# Mutations in an antibody Fv designed against an ArsR-family regulator

The target is an ArsR-family DNA-binding transcriptional regulator from Acetoanaerobium noterae. Its site combines an acidic helical surface, a neighbouring basic patch, and exposed proline, tyrosine and isoleucine side chains.

Target sequence: MDSNTPTSTVLKPDKYNHLSKVCKALSSPKRLLIIDLICDGPKPVEKIANRSGMTIANTSQHLQTLLEAKFVKFEKKGLYSIYRLSNPAVENILHNIQDL

Starting Fv: VH: QVQLQQSDAELVKPGASVKISCKASGYGSITLLIHWAKQKPEQGLEWIGYISLRSGETKYNEKFKGKATLTADKSSSTAYMQLNSLTSEDSAVYFCKRNESPHWGQGTTLTVSS VL: DIQMTQSPASLSVSVGETVTITCRASENVNIDLAWYQQKQGKSPQLLVYAIEVLQDGVPSRFSGSGSGTQYSLKINSLQSEDFGSYYCQHYKNLPWTFGGGTRLEIK

This is the structural model for those sequences.
Amino acid sequence: MDSNTPTSTVLKPDKYNHLSKVCKALSSPKRLLIIDLICDGPKPVEKIANRSGMTIANTSQHLQTLLEAKFVKFEKKGLYSIYRLSNPAVENILHNIQDL
Amino acid sequence: QVQLQQSDAELVKPGASVKISCKASGYGSITLLIHWAKQKPEQGLEWIGYISLRSGETKYNEKFKGKATLTADKSSSTAYMQLNSLTSEDSAVYFCKRNESPHWGQGTTLTVSS
Amino acid sequence: DIQMTQSPASLSVSVGETVTITCRASENVNIDLAWYQQKQGKSPQLLVYAIEVLQDGVPSRFSGSGSGTQYSLKINSLQSEDFGSYYCQHYKNLPWTFGGGTRLEIK
Repeated sequence: MDSNTPTSTVLKPDKYNHLSKVCKALSSPKRLLIIDLICDGPKPVEKIANRSGMTIANTSQHLQTLLEAKFVKFEKKGLYSIYRLSNPAVENILHNIQDL
Repeated sequence: QVQLQQSDAELVKPGASVKISCKASGYGSITLLIHWAKQKPEQGLEWIGYISLRSGETKYNEKFKGKATLTADKSSSTAYMQLNSLTSEDSAVYFCKRNESPHWGQGTTLTVSS
Repeated sequence: DIQMTQSPASLSVSVGETVTITCRASENVNIDLAWYQQKQGKSPQLLVYAIEVLQDGVPSRFSGSGSGTQYSLKINSLQSEDFGSYYCQHYKNLPWTFGGGTRLEIK
């Protein structure tokens, strides 16, 4: 096989690695709860932790996983990190999963 | 495109009851909390309470207990607020709002007139 | 319940001026402070949340600030479309409460 010949049918391994990280981000009941909690608006980590019943540290770890998978983004305001959905389409993913 | 569509303006007599609706569309979330607020021109906005369109759970501002009753129809994604024993003090614009999001209904004007 | 005291109640100003509206909470509301603009006959429109974060689509001439129990909304270089009523609101806990409002009118 010629290594310099591109083919559109061959997917790069790092594409599947990224896709796998995206799917793993959704494989936690706690991360799904976090997504649902921020669907109705941006929230600081402390409010997410309180409403999910988790510690701030545990909540931050889950948010980091969601951030790396690009489900959420945040803005700093003083000592607060305010998280929101990165894209309105994330809410549609949650909705579609419910119907499986 | 999240939308909250409220029922039309109402003109009612003192002592009557009225039921105002708020239909939610375009939502994909599992949890959907609808809040209600009252606005009189000289008093600004007052929070009345909320209802979950998923579970039917409610919470009320103590000031409105006995005046307002919140209900929901899950199949139509519609929240309702019933106001009882109407007086001129109940004349106001009533808004529904999705929890902490920026989405508000357009408002329903209630006029209580003898 | 947390009470929100807003001032001034009304303000008459010209296009191009800078306006500051103040809101005081009866206790610390942490970061849970919002500002709304309301045109006559319309629903409130979110301008600022979390004290100073602009809602998407809001012009940069609007800014929020404050901490503890004192909060401000500033409008630089006022435009004709900025006239209307303004409200602060806390959302730290229930019940949510609103400031009494500020009516911003053309001088």

Binder residues are marked HC (heavy chain) or LC (light chain), and unmarked residues belong to the target. Numbering is sequential along each chain. All structures and binding outcomes are computed predictions, not measurements. Each mutant is made from and compared with the template, the best design so far.

## LC Asp32Glu and LC Tyr91Asp

LC Asp32 in CDR-L1 forms a salt bridge with Lys47, which LC Tyr91 in CDR-L3 only grazes. The mutant is predicted to bind more tightly and becomes the template. Both new carboxylates pair with Lys47, and LC Glu32 also reaches Arg51 and Asn50. The pose shifts, bringing CDR-H1 against His95. Better charge matching probably helps, though neither mutation is tested alone.

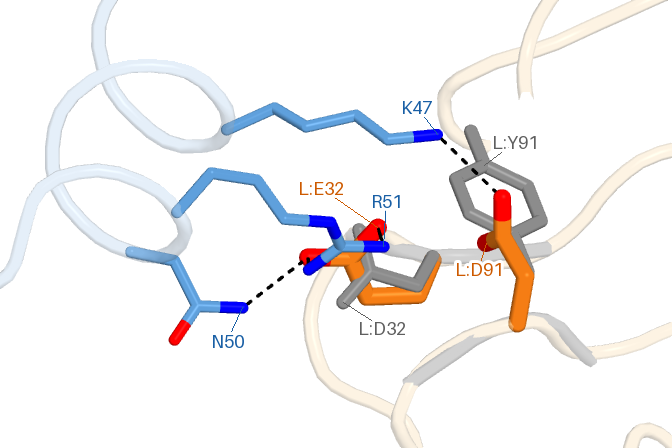
LC Asp32Glu and LC Tyr91Asp (old side chains gray, new orange) with target Lys47, Asn50 and Arg51 (blue), the old binder overlaid on the new pose. Each close-up shows one of several predicted models, with close polar atoms joined by dashes; a bond that most other predictions lack is treated as absent in the text.

## HC Arg98Ile and LC Ile51Ala

HC Arg98 in CDR-H3 pairs with Asp40, while LC Ile51 in CDR-L2 brushes Tyr80. The modelled interaction gets weaker. Neither replacement keeps a steady contact, and losing a positive charge beside the acidic surface is a plausible cause.

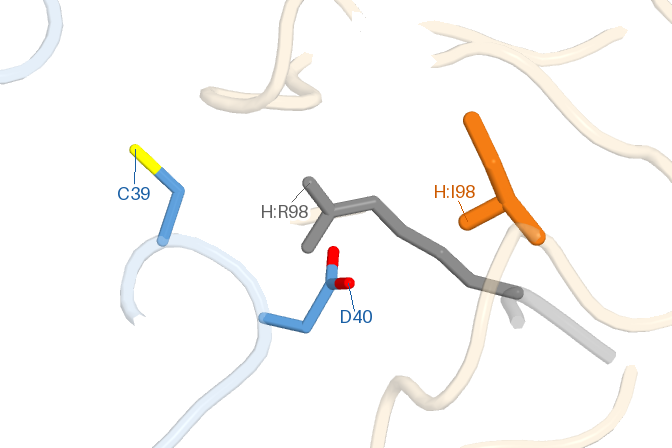
HC Arg98Ile with target Cys39 and Asp40.

## LC Tyr49Ser and LC Asp56Tyr

Framework residue LC Tyr49 rests against Ile82, and LC Asp56 in CDR-L2 forms a salt bridge with Arg84. This mutant is predicted to bind more weakly. Both positions disengage, presumably because serine is too short to replace the ring and tyrosine lacks the charge.

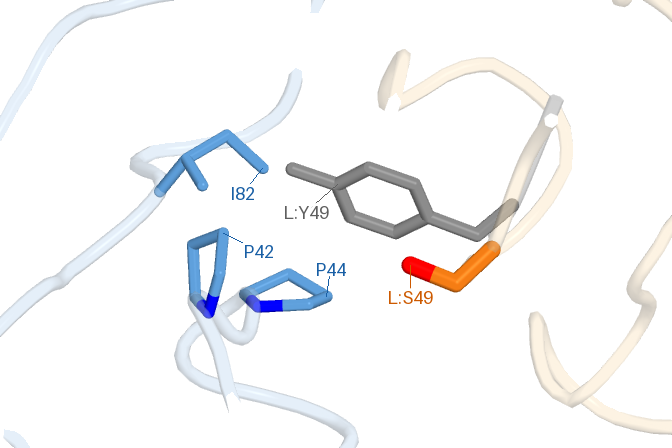
LC Tyr49Ser with target Pro42, Pro44 and Ile82.

## HC Tyr27Arg, HC Gly28Arg and LC Asp56Asn

In CDR-H1, HC Tyr27 lies against His95 and HC Gly28 makes backbone hydrogen bonds to Glu91 and His95. LC Asp56 pairs with Arg84. Together, the mutations weaken the modelled interaction. The arginines only skim the target, and the hydrogen bonds and salt bridge disappear. Added positive charge apparently cannot replace these close contacts.

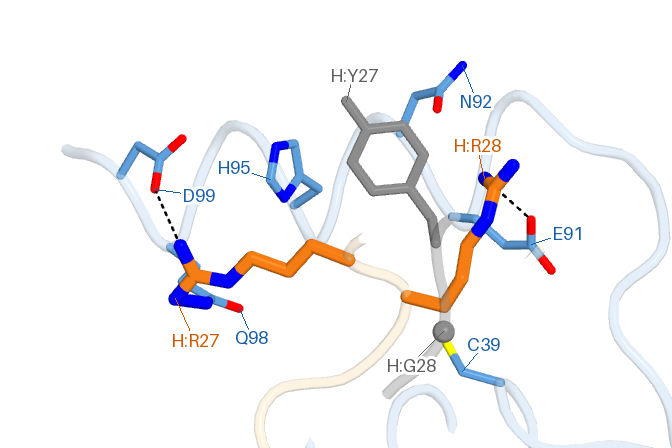
HC Tyr27Arg and HC Gly28Arg with target residues including Glu91 and His95.

## HC Ser101Asn and LC Ile31Asp

HC Ser101 in CDR-H3 lightly touches Asp40, while LC Ile31 in CDR-L1 sits against Pro44, Glu46 and Tyr80. Predicted binding is far weaker. No reliable pose emerges, so new contacts cannot be assigned. Replacing a hydrophobic side chain with a carboxylate near Glu46 may both remove packing and add repulsion.

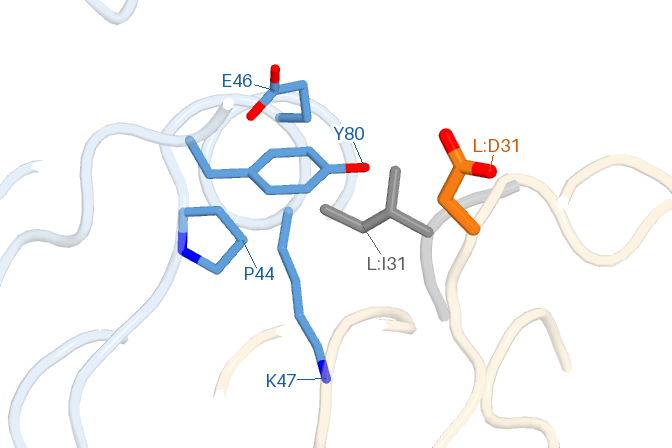
LC Ile31Asp overlaid on the earlier pose, with target Pro44, Glu46, Lys47 and Tyr80.

## HC Tyr27Ser and HC Ile30Leu

HC Tyr27 contacts His95. Nearby, HC Ile30 touches Leu94, His95 and Gln98, and its backbone bonds to Asp36. The modelled interaction is essentially unchanged, and the template stays. Serine loses contact, but leucine keeps similar packing and HC Thr31 gains a backbone bond to Asp36, which may compensate.

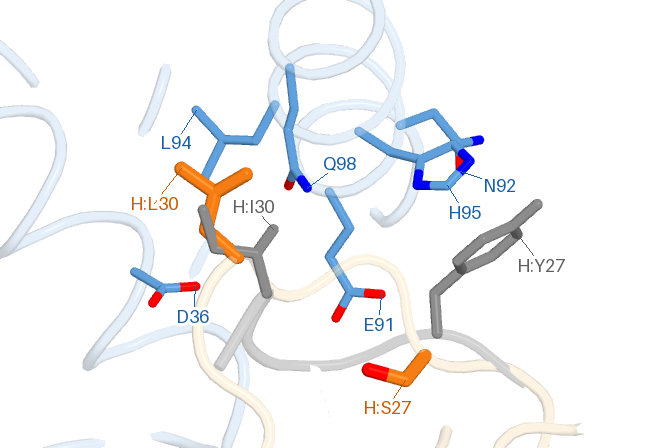
HC Ile30Leu and HC Tyr27Ser with target residues including Asp36, Leu94, His95 and Gln98.

## LC Glu52Gln and LC Val53Ile

In CDR-L2, LC Glu52 grazes Leu79 and Tyr80, and LC Val53 contacts Lys77 and Ile82. The modelled interaction gets stronger, and both mutations are carried forward. Glutamine settles against Tyr80, while isoleucine spans Pro44, Tyr80 and Ile82. Less charge and one more carbon probably suit this largely nonpolar patch.

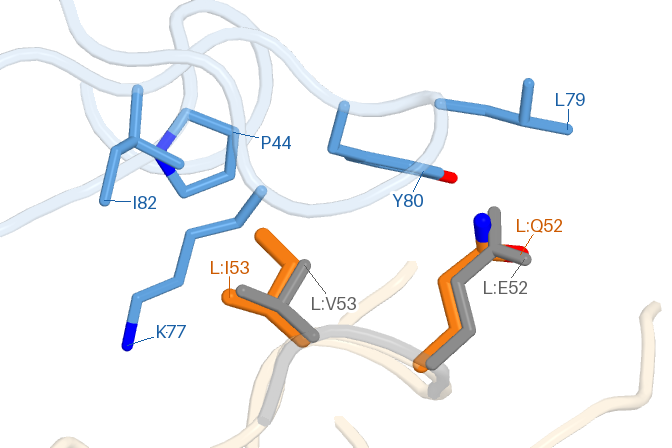
LC Val53Ile and LC Glu52Gln with target Pro44, Lys77, Leu79, Tyr80 and Ile82.

## HC Tyr27Lys, HC Arg54Lys and LC Asn30Gly

HC Tyr27 now touches Glu91, Asn92 and His95. HC Arg54 in CDR-H2 bonds to Gln98 and pairs with Asp99, and LC Asn30 in CDR-L1 brushes Asn50. Predicted to bind more tightly, this mutant becomes the template.

HC Lys27 lies along Glu91 and His95, HC Lys54 keeps only the Gln98 hydrogen bond, and LC Gly30 has no steady contact. HC Thr31 gains hydrogen bonds to Asp36. A better-seated CDR-H1 may outweigh the lost salt bridge, but no single mutation can be credited.

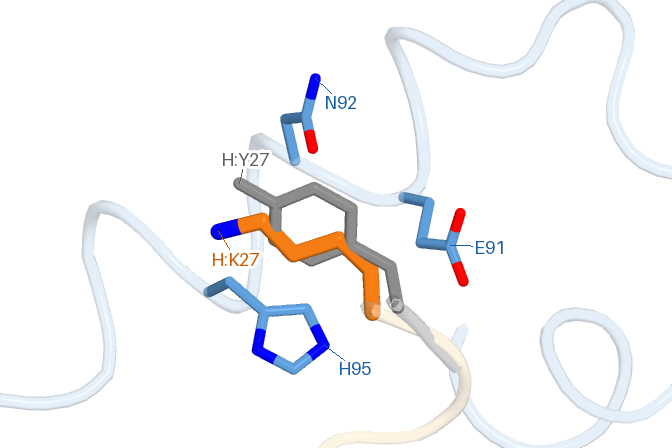
HC Tyr27Lys with target Glu91, Asn92 and His95.

## HC Ile30Val and LC Ile53Tyr

HC Ile30 rests on Leu94, His95 and Gln98, and LC Ile53 on Pro44, Lys77, Tyr80 and Ile82. The prediction is weaker binding. Both replacements keep the same partners, so their own contacts do not explain it. The bulkier tyrosine may displace its neighbours, since LC Tyr49 loses a hydrogen bond to the Pro42 backbone and LC Asp56 a salt bridge with Lys77.

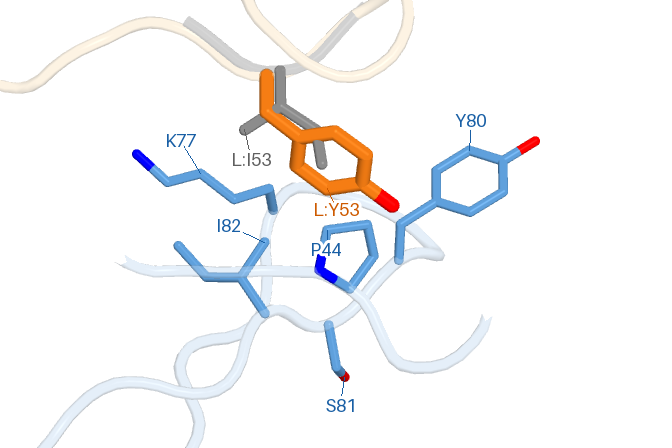
LC Ile53Tyr with target residues including Pro44, Lys77, Tyr80 and Ile82.

## HC Lys27Tyr and LC Gln52Asp

HC Lys27 contacts Glu91 and His95, and LC Gln52 leans on Tyr80. The modelled interaction becomes far weaker. Tyrosine recovers its earlier packing, aspartate scarcely reaches Tyr80, and the LC Tyr49 bond to Pro42 is lost. A short, charged side chain may suit Tyr80 poorly, but these modest changes do not fully explain so large a drop.

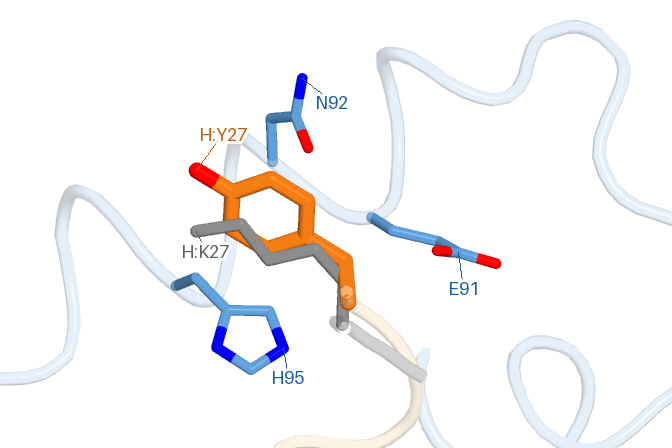
HC Lys27Tyr with target Glu91, Asn92 and His95.

## HC Asn99Ile and LC Glu32Asp

HC Asn99 in CDR-H3 hydrogen-bonds to Asp40. LC Glu32 pairs with Lys47 and Arg51 and bonds to Asn50. The mutant is expected to bind more weakly. Isoleucine, lacking a side-chain donor, lets go of Asp40, while the shorter aspartate keeps both salt bridges but misses Asn50. Either lost hydrogen bond could contribute.

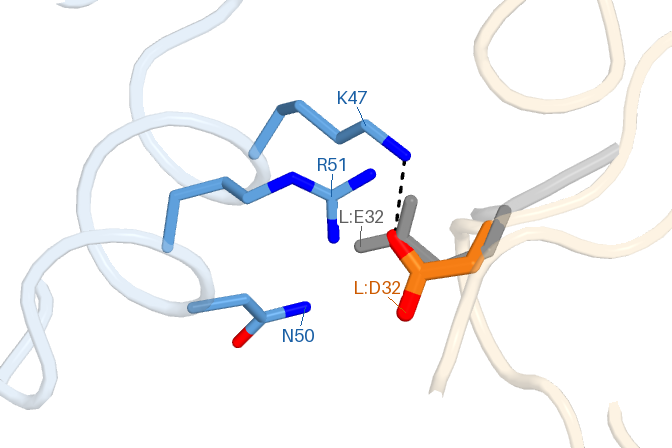
LC Glu32Asp with target Lys47, Asn50 and Arg51.

## HC Asn99Arg and LC Ile31His

In the template, HC Asn99 bonds to Asp40 and LC Ile31 touches Glu46. Much weaker binding is predicted. Histidine adds a hydrogen bond to Tyr80, but arginine leaves Asp40 and lies close to Arg51. Repulsion between these positive charges probably outweighs any gain.

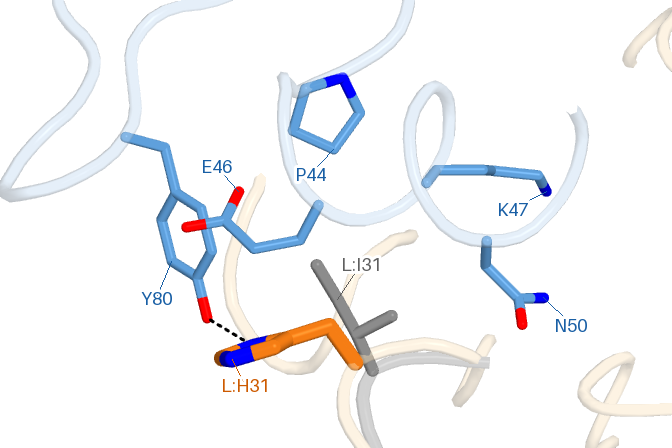
LC Ile31His with target residues including Pro44, Glu46 and Tyr80.

## HC Lys27Tyr, HC Gly28Ser and LC Glu32Asp

HC Lys27 and the HC Gly28 backbone engage Glu91 and His95, while LC Glu32 reaches Lys47, Asn50 and Arg51. Here the modelled interaction weakens. Tyrosine retains His95, but serine loses both backbone bonds and aspartate loses Asn50. Those backbone bonds also vanish with HC Arg28, suggesting that this close approach needs glycine.

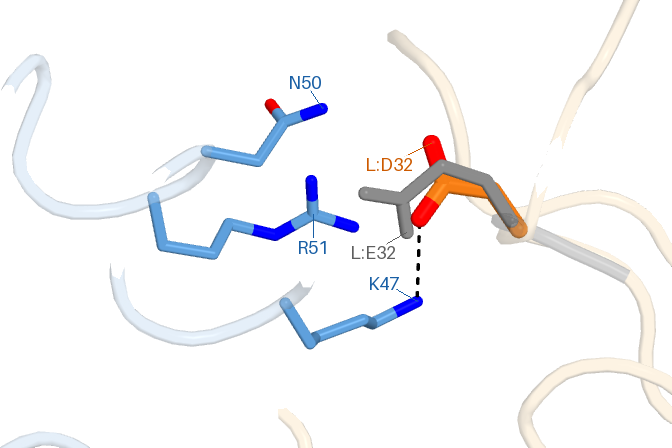
LC Glu32Asp beside target Lys47, Asn50 and Arg51.

## HC Lys27Tyr, LC Glu32Asp and LC Ile53Val

These reversions affect HC Lys27 at Glu91 and His95, LC Glu32 at the basic patch, and LC Ile53 at the nonpolar patch. The mutant is predicted to bind more weakly. Tyrosine adds contact with Asn92, but aspartate misses Asn50 and valine gives up Pro44 and Tyr80. Shorter reach at both LC positions is a likely contributor.

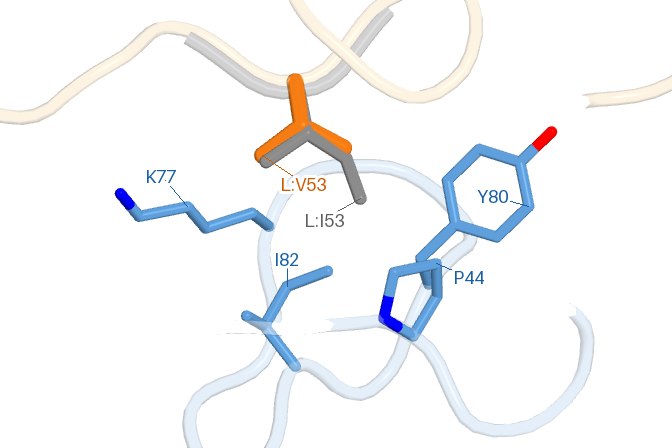
LC Ile53Val with target Pro44, Lys77, Tyr80 and Ile82.

## HC Asn99Arg and LC Glu32Gln

HC Asn99 bonds to Asp40, and LC Glu32 engages Lys47, Asn50 and Arg51. The modelled interaction gets far weaker. Arginine again sits near Arg51, and neutral glutamine only skims the basic patch. Repulsion probably compounds the loss of the salt bridges.

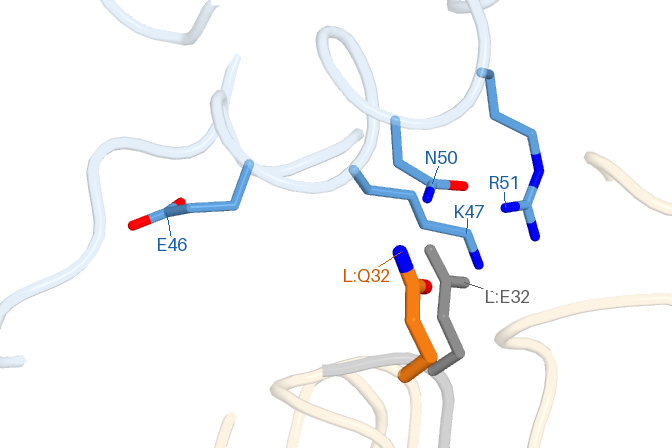
LC Glu32Gln with target Glu46, Lys47, Asn50 and Arg51.

## HC Asn99Ser and LC Gln52Ile

HC Asn99 engages Asp40, and LC Gln52 rests against Tyr80. Binding is predicted to weaken. Isoleucine preserves the Tyr80 contact, whereas serine has no steady partner. Every replacement tried for HC Asn99 loses the Asp40 bond, suggesting that its amide fits well, although each comes with a second mutation.

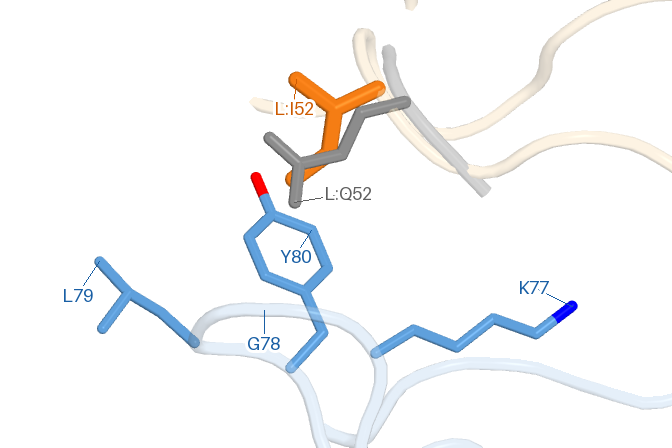
LC Gln52Ile with target Lys77, Gly78, Leu79 and Tyr80.

## The final design and what the predictions favor

The best design carries HC Tyr27Lys, HC Arg54Lys, LC Asn30Gly, LC Asp32Glu, LC Glu52Gln, LC Val53Ile and LC Tyr91Asp. It is predicted to bind far more tightly than the starting Fv, with a confidently modelled interface.

Final Fv: VH: QVQLQQSDAELVKPGASVKISCKASGKGSITLLIHWAKQKPEQGLEWIGYISLKSGETKYNEKFKGKATLTADKSSSTAYMQLNSLTSEDSAVYFCKRNESPHWGQGTTLTVSS VL: DIQMTQSPASLSVSVGETVTITCRASENVGIELAWYQQKQGKSPQLLVYAIQILQDGVPSRFSGSGSGTQYSLKINSLQSEDFGSYYCQHDKNLPWTFGGGTRLEIK

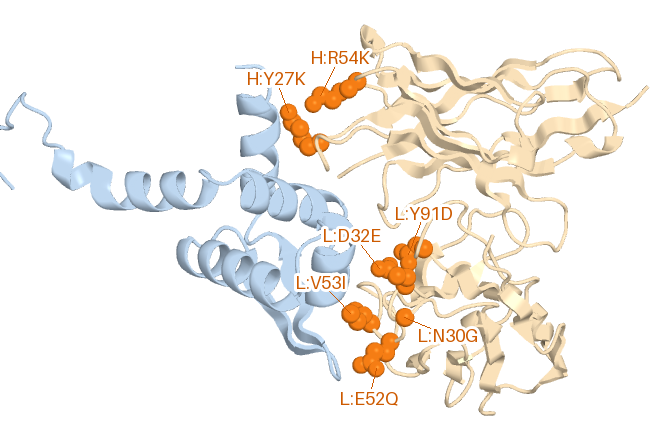
The final complex, with the target pale blue, the binder pale orange and side chains that differ from the start as orange spheres.

At the basic patch around Lys47 and Arg51, the predictions favor carboxylates: LC Asp91 and LC Glu32, which is long enough to reach Asn50 too. LC Asp56 similarly complements Lys77 and Arg84. Around Pro42, Pro44, Glu46 and Tyr80, they favor uncharged packing from LC Ile31, LC Tyr49, LC Gln52 and the medium-sized LC Ile53.

On the acidic surface, they favor close hydrogen bonding from HC Gly28, HC Thr31 and HC Asn99, supported by packing from HC Lys27 and aliphatic HC Ile30, with HC Arg98 retained.

Because mutations come in groups, these preferences remain inferences. The predictions argue against adding a side chain at HC Gly28, placing acids at LC positions 31 or 52, shortening or neutralizing LC Glu32, removing the charge of LC Asp56, and bringing positive charge close to target Arg51.